Nanobody recognition of ACR from Gammaproteobacteria

A tryptophan in a loop of ACR, a protein from Gammaproteobacteria, offered a broad aromatic face at a site that also included a helical stretch and several charged loop residues. A nanobody (VHH) directed at this site was mutated stepwise. All structures and effects on binding were computed estimates, and none was tested by experiment.

Target sequence: MNYLLSALFALSFSVVAVEDIQFEKEWIKVGHLELEVELALTTEQRARGLMYRDKVENGMLFIYEEERILSFWMLNTKVPLDIAYIKADWTIEPIQFLYPYDKKGKKSQGPAIGALEMPQGWFKAQGLAAGTKIIRCGKKCD

Starting nanobody: DVQLVESGGGLVQPGGSLRLSCAASESILSSYFMAWYRQGPGEQRELVAVINPDGFTDYADSVKGRFTISRDNAKNMVYLLMSNLRPEDTAVYYCNRLFGGPWGQGTQVTVSS

Predicted structure:
């Protein structure tokens, strides 16, 4: 399986394809809202995040395998974002603001199993706050 | 250009341990996201471990619980402590800034009975 993807990279020499990290998409519920987001599940995906993007249309859900204090940075990230850290019960912490290129880490308030990054202002525009439940839906919600 | 030199590789038996070192030519490590990568025979280079300036770390699933990345900013060093080594950990290990370049020579780790 993995070798077929490697062969495709070799055929598309137009860019340095080895730096091109692919993200699967998944539907989630955030409170009453259904939306499709990109997933960061592997170490490489989580490390890349939304770096080098000119715009963010879908947002990104980061998932870790175990709870811990998380710390997110805006290294190489020019799109203004907001972050909702996700507790083990899949409820969110208070929304924190992530300013472009800010090198000061923003930490989860307590142990978190993930984070949802959305364009700045999205959570407020939707009326979403701490305690909102997130549900992973897969290909579609219900 | 910051020069990064990996060392500490070698031949080790399964279950053994090694500590890899990464020396920087300048005192810039404290402000960078640093990473260890590895490239096994016939494989693409993969990200193994990351350490952020604030000390947050992340690991590939294949090494979680067995490898520990750390840094010593006073010595301009980044380390990778590898324990409970397995044959599939055999690779050339590289240190770099996260998503940075260019690559150094790396240090060979061979896990063989």
């Amino acid at each position: 399986m993995n070798y077929l993807l490697s062969a495709l990279f070799a055929l598309s020499f137009s860019v340095v394809a080895v730096e091109d990290i692919q993200f699967e998409k998944e539907w989630i519920k955030v409170g009453h809202l259904e939306l499709e987001v990109e997933l960061a599940l592997t170490t490489e995906q989580r490390a890349r995040g939304l770096m080098y993007r000119d715009k963010v249309e879908n947002g990104m859900l980061f998932i870790y395998e175990e709870e811990r204090i998380l710390s997110f940075w805006m290294l190489n990230t020019k799109v203004p974002l907001d972050i909702a850290y996700i507790k083990a019960d899949w409820t969110i912490e208070p929304i924190q603001f992530l300013y472009p290129y800010d090198k000061k880490g923003k930490k989860s308030q307590g142990p978190a199993i993930g984070a949802l990054e959305m364009p700045q202002g999205w959570f407020k525009a939707q009326g979403l706050a701490a305690g909102t439940k997130i549900i992973r839906c897969g290909k579609k919600c219900d | 250009d910051v020069q990064l030199v990996e060392s500490g590789g070698g031949l080790v038996q399964p279950g053994g341990s090694l500590r890899l070192s990464c020396a920087a030519s300048e005192s810039i490590l404290s402000s960078y996201f640093m990473a260890w990568y590895r490239q096994g025979p016939g494989e693409q280079r993969e990200l193994v471990a990351v350490i952020n300036p604030d000390g947050f770390t992340d690991y590939a699933d294949s090494v979680k619980g067995r490898f520990t990345i750390s840094r010593d900013n006073a010595k301009n060093m980044v380390y990778l402590l590898m324990s409970n080594l397995r044959p599939e950990d055999t690779a050339v290990y590289y240190c770099n800034r996260l998503f940075g370049g260019p690559w150094g020579q790396g240090t060979q780790v061979t896990v063989s009975s």

Numbering is sequential along each chain and follows no antibody scheme. Initially, the binder's Phe33 in CDR1 lay against target Trp73 and Leu75, its CDR2 ran beside target Arg68 and Ser71, and its CDR3 met the helix at target Ala47. Each variant was compared with the parent sequence, the best design up to that point.

1. Mutating binder Phe33 to Ile and Pro53 to Ile improved the modelled interface, and both mutations entered the parent sequence. Ile33 still met target Trp73 and Leu75, while Ile53 reached target Lys103, where proline had lacked a stable partner. Binder Ser31 gained a backbone hydrogen bond to Lys103, and binder Asp54 and Leu98 settled against target Lys107 and Trp73, respectively. Broader packing probably helped, but neither mutation could be credited alone.

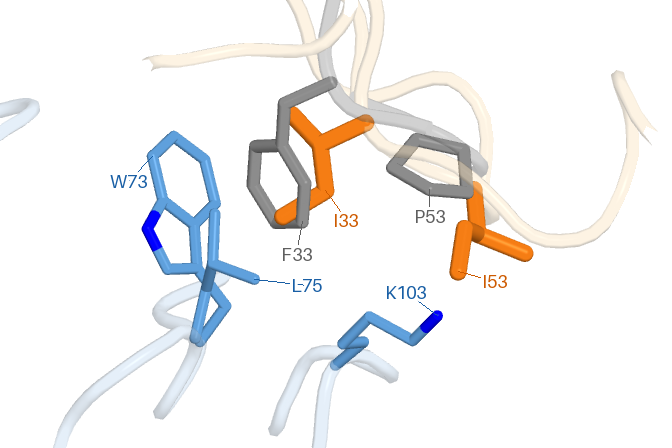
Binder Phe33 to Ile and Pro53 to Ile beside target Trp73, Leu75 and Lys103, with old side chains gray, new ones orange and target residues blue. In every panel, a dashed line is a polar contact in that particular model; some don't hold up in repeat predictions, and the text doesn't count them.

2. With binder Phe56 to Asn and Tyr59 to Trp, the variant underperformed in silico and was dropped. The Phe56 ring had covered target Tyr64, Arg68, Leu70, Ser71 and Trp73; asparagine retained Ser71 and hydrogen-bonded to the target's Ile69 backbone. Trp59 added packing with Arg68, and binder Lys64 formed salt bridges with target Glu65 and Glu66. These gains apparently could not replace the lost aromatic surface.

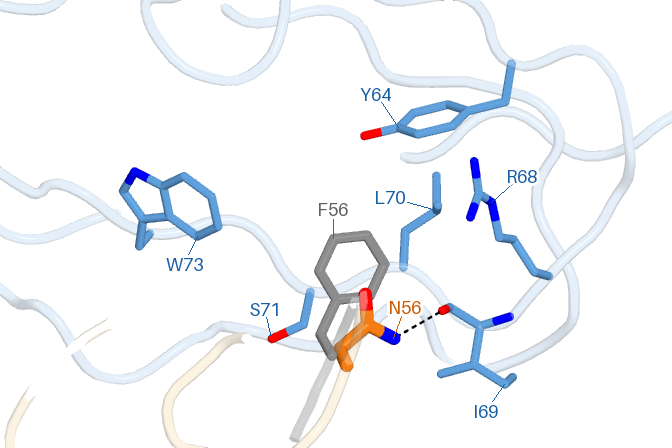
Binder Phe56 to Asn among target Tyr64, Arg68, Ile69, Leu70, Ser71 and Trp73.

3. Binder Ser31 to Gly left the modelled interface about level, so serine stayed. This CDR1 residue hydrogen-bonded to target Lys103 through its backbone, which glycine could do without a side chain.

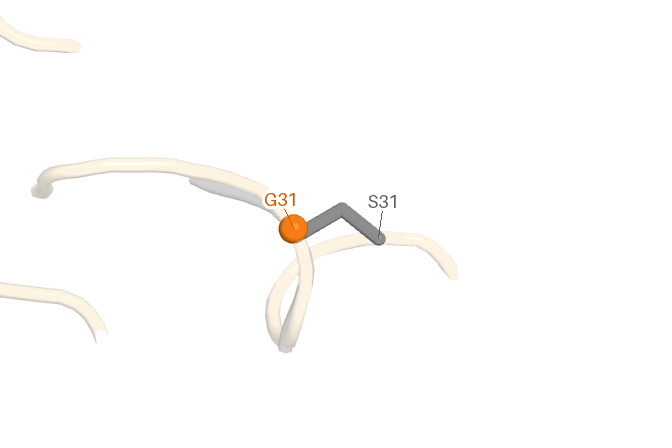
Binder Ser31 to Gly, with no target residue near enough to draw.

4. The variant carrying binder Asn52 to Ser outperformed in silico and became the parent sequence. Both residues lay against target Trp73, so the contacts did not explain the gain. The smaller serine may have fitted more easily between CDR2 and the indole ring.

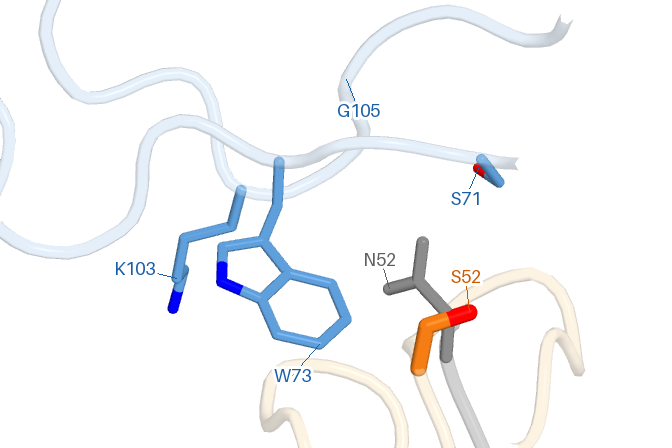
Binder Asn52 to Ser near target Ser71, Trp73, Lys103 and Gly105.

5. Binder Ser30 to Ala and Gly100 to Ala made no appreciable difference in silico and were not retained. Neither position, in CDR1 and CDR3 respectively, engaged the target consistently before or after. A salt bridge appeared between binder Asp58 and target Arg68 without evident benefit.

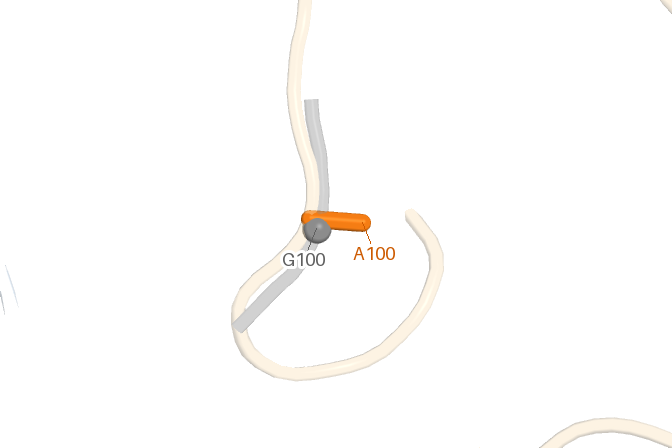
Binder Gly100 to Ala, with no target residue close enough to show.

6. On mutation of binder Ile33 to Val, the modelled interface deteriorated, and isoleucine was kept. Valine still touched target Trp73 and Leu75, but binder Val50 lost its contact with Trp73. Removing a single carbon may have loosened the hydrophobic cluster around the indole.

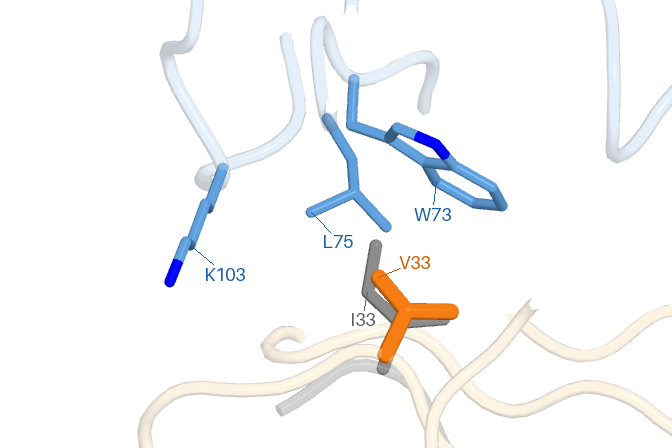
Binder Ile33 to Val beside target Trp73, Leu75 and Lys103.

7. Combining binder Phe56 to His with Asp58 to Glu gave a variant that underperformed severely in silico and was discarded. In the parent sequence, Phe56 rested on target Tyr64, Arg68, Leu70 and Ser71, while Asp58 touched target Thr43 and paired with Arg46. The variant could not be placed reliably, leaving its contacts unknown. A more polar ring, a longer acid or both may have spoiled the CDR2 fit.

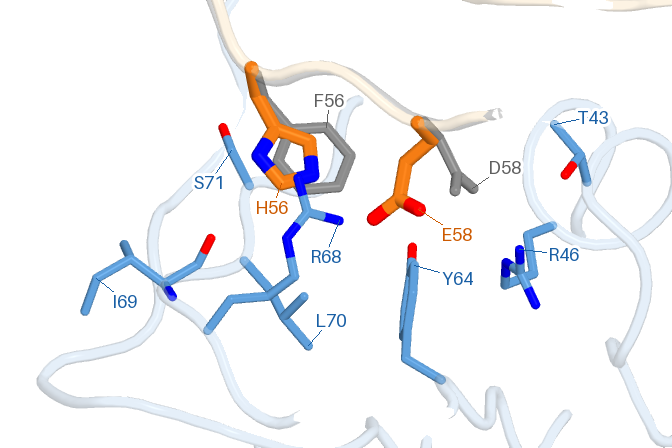
Binder Phe56 to His and Asp58 to Glu, overlaid on the parent's pose, near target Thr43, Arg46, Tyr64, Arg68, Leu70 and Ser71.

8. After binder Ser52 to Asn and Phe99 to Leu, the modelled interface deteriorated sharply, and the parent sequence stood. Phe99 in CDR3 had spanned target Ile21, Ala47, Arg48 and Met51, whereas leucine reached only Met51. Asn52 gained a hydrogen bond to target Ser71, but binder Val50 parted from target Trp73. Asparagine had already fared worse than serine here, so both mutations plausibly contributed.

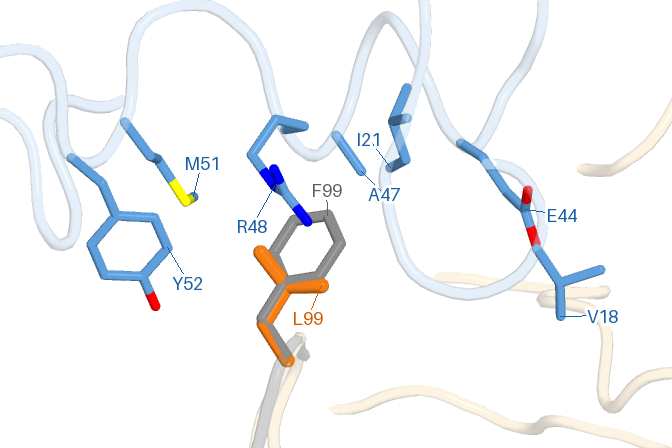
Binder Phe99 to Leu among target residues including Ile21, Ala47, Arg48 and Met51.

9. The variant with binder Ser31 to Val and Asp58 to Asn greatly underperformed in silico and was set aside. No dependable arrangement of the complex emerged. Neutralizing Asp58 would remove its salt bridge with target Arg46, although branched valine might also have disturbed the backbone bond to target Lys103.

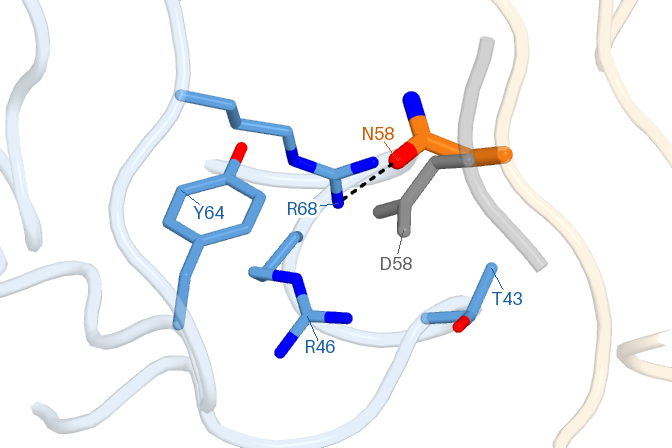
Binder Asp58 to Asn near target Thr43, Arg46, Tyr64 and Arg68.

10. With binder Tyr32 to Asp and Gly55 to Asp, the modelled interface improved, and both joined the parent sequence. Tyrosine had only grazed target Lys103, whereas Asp32 formed a salt bridge with it. Asp55, like the glycine before it, had no lasting target contact. Charge pairing was the likelier explanation, though the mutations were not tested separately.

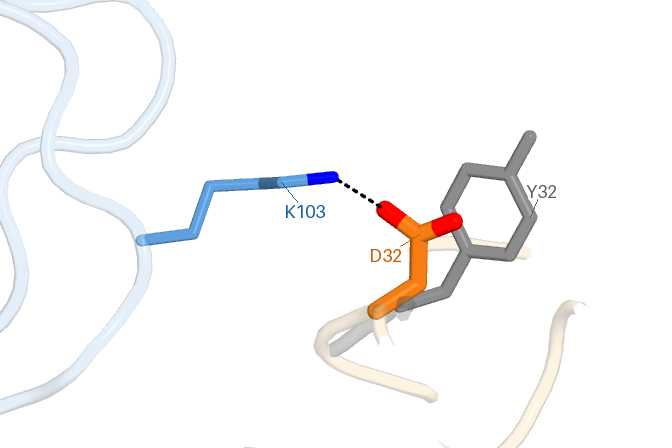
Binder Tyr32 to Asp beside target Lys103.

11. Pairing binder Ser31 to Gly with Gly100 to Ala left performance in silico essentially unchanged, and neither was adopted. The backbone bond from position 31 to target Lys103 survived, and position 100 still had no regular partner, consistent with the earlier tolerance of these mutations.

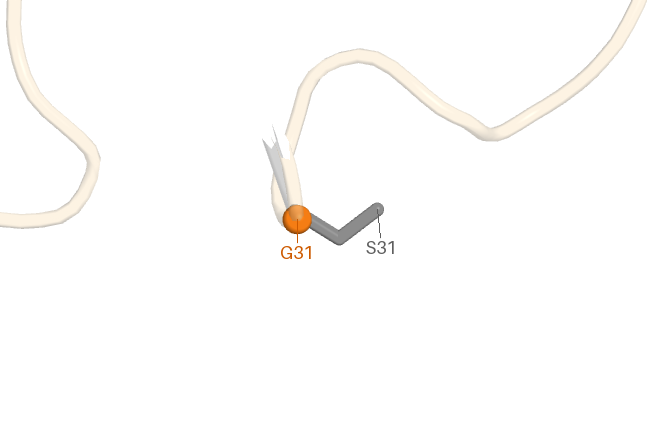
Binder Ser31 to Gly, with no target residue within drawing distance.

12. Bearing binder Ser52 to Thr and Phe99 to His, the next variant underperformed in silico and was not kept. Threonine preserved contact with target Trp73, but histidine held only target Met51, giving up Ile21, Ala47 and Arg48. As with leucine, a smaller side chain seemed unable to span this patch, although threonine's added methyl may also have mattered.

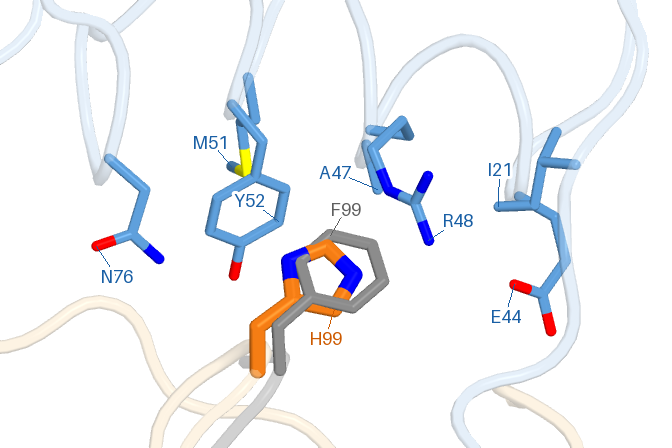
Binder Phe99 to His among target residues including Ile21, Ala47, Arg48 and Met51.

13. Binder Leu98 to Tyr made the modelled interface deteriorate markedly, so leucine remained. Tyrosine kept the contacts with target Ala47, Trp73 and Leu75, added Met51, and hydrogen-bonded to the backbone of Ala47 and Arg48. However, binder Phe99 lost target Ile21 and Ala47, and binder Leu47 lost target Thr43. The larger residue apparently made its own contacts at the expense of established packing.

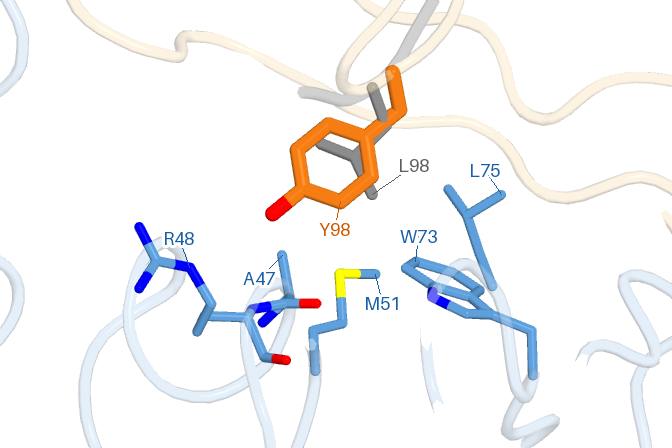
Binder Leu98 to Tyr beside target Ala47, Arg48, Met51, Trp73 and Leu75.

14. Mutation of binder Ser52 to Pro produced a variant that underperformed in silico, and serine was retained. Proline still met target Trp73, but binder Phe56 exchanged target Tyr64 and Arg68 for Ile69 and Lys107, while binder Asp54 lost Lys107. Proline's constrained backbone may have reshaped CDR2.

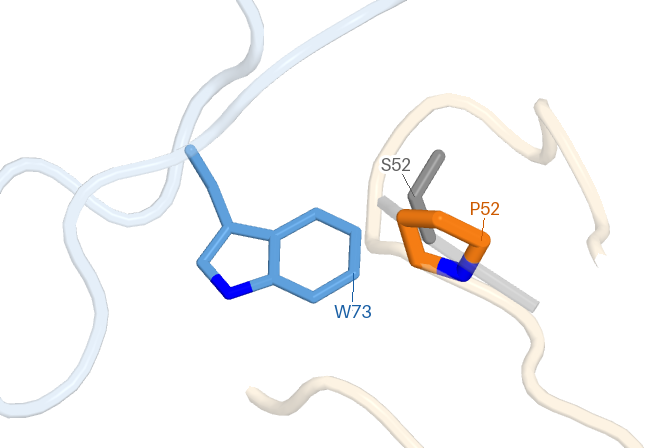
Binder Ser52 to Pro beside target Trp73.

15. When binder Ile33 to Phe accompanied Phe56 to Asn, the modelled interface deteriorated greatly, and both were rejected. Phe33 added contact with target Lys103, but binder Asp32 lost its salt bridge there, perhaps through crowding. Asn56 kept only target Ser71, now with a hydrogen bond. Binder Asp54 switched its hydrogen bond from Ser71 to the target's Gly105 backbone, and binder Leu47 lost its backbone bond to target Glu44.

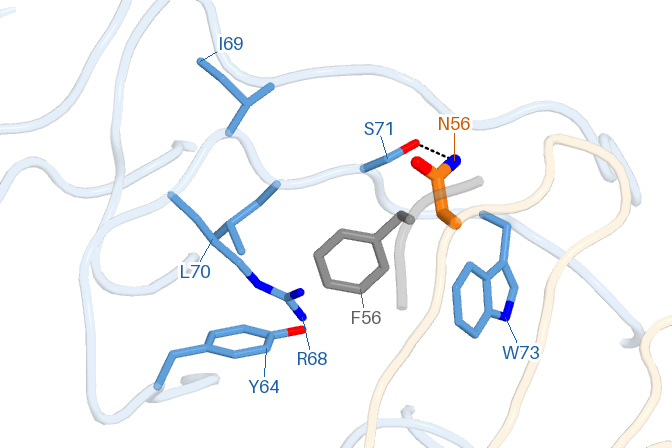
Binder Phe56 to Asn near target Tyr64, Arg68, Ile69, Leu70, Ser71 and Trp73.

16. With binder Asp32 to Ser and Asp58 to Asn, the variant underperformed by a wide margin in silico and was dropped. The salt bridges to target Lys103 and Arg46 disappeared, and Asn58 hydrogen-bonded to target Arg68 instead. Binder Leu47, Asp54 and Phe56 lost target Thr43, Ser71 and Tyr64, respectively. New contacts, including a salt bridge from binder Lys64 to target Glu65, apparently could not make up for these losses.

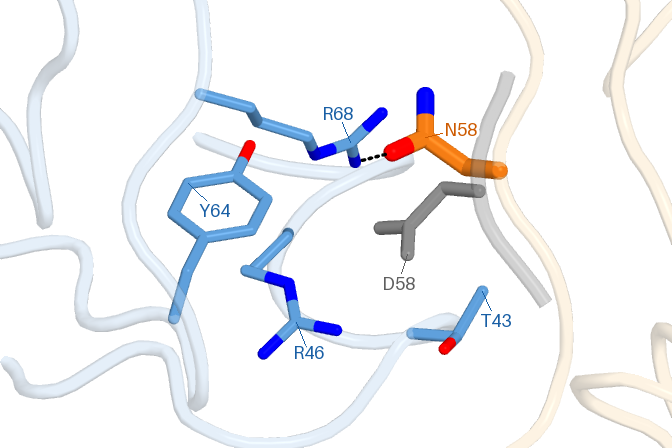
Binder Asp58 to Asn among target Thr43, Arg46, Tyr64 and Arg68.

The best design overall was variant 10, which far outperformed the starting nanobody in silico and had a confidently predicted interface. It carried Tyr32 to Asp, Phe33 to Ile, Asn52 to Ser, Pro53 to Ile and Gly55 to Asp.

Final nanobody: DVQLVESGGGLVQPGGSLRLSCAASESILSSDIMAWYRQGPGEQRELVAVISIDDFTDYADSVKGRFTISRDNAKNMVYLLMSNLRPEDTAVYYCNRLFGGPWGQGTQVTVSS

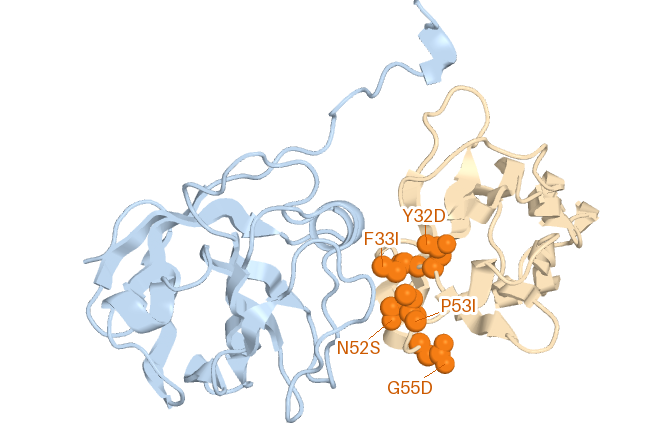
The whole final complex, with the target pale blue, the binder pale orange and side chains that differ from the start as orange spheres.

The predictions favored a binder that surrounded target Trp73 with aliphatic Ile33, Val50 and Leu98 and a small serine at position 52. They also favored phenylalanine at binder position 56, against target Tyr64, Arg68, Leu70 and Ser71, and at 99, across target Ile21, Ala47, Arg48 and Met51. Aspartates at binder positions 32 and 58 suited target Lys103 and Arg46, with binder Ile53 lying along that lysine. The preferences at 32, 53, 56, 58 and 99 were inferred from paired mutations and were therefore less certain. Backbone hydrogen bonds from binder positions 31, 47, 57, 59 and 60 supported the interface, and small substitutions were tolerated at 30, 31 and 100.

The predictions disfavored shortening binder Ile33, enlarging Leu98 to tyrosine, or placing asparagine or proline at 52, along with every variant that replaced either phenylalanine or either salt-bridging aspartate. Extra hydrogen bonds did not rescue variants that gave up established packing.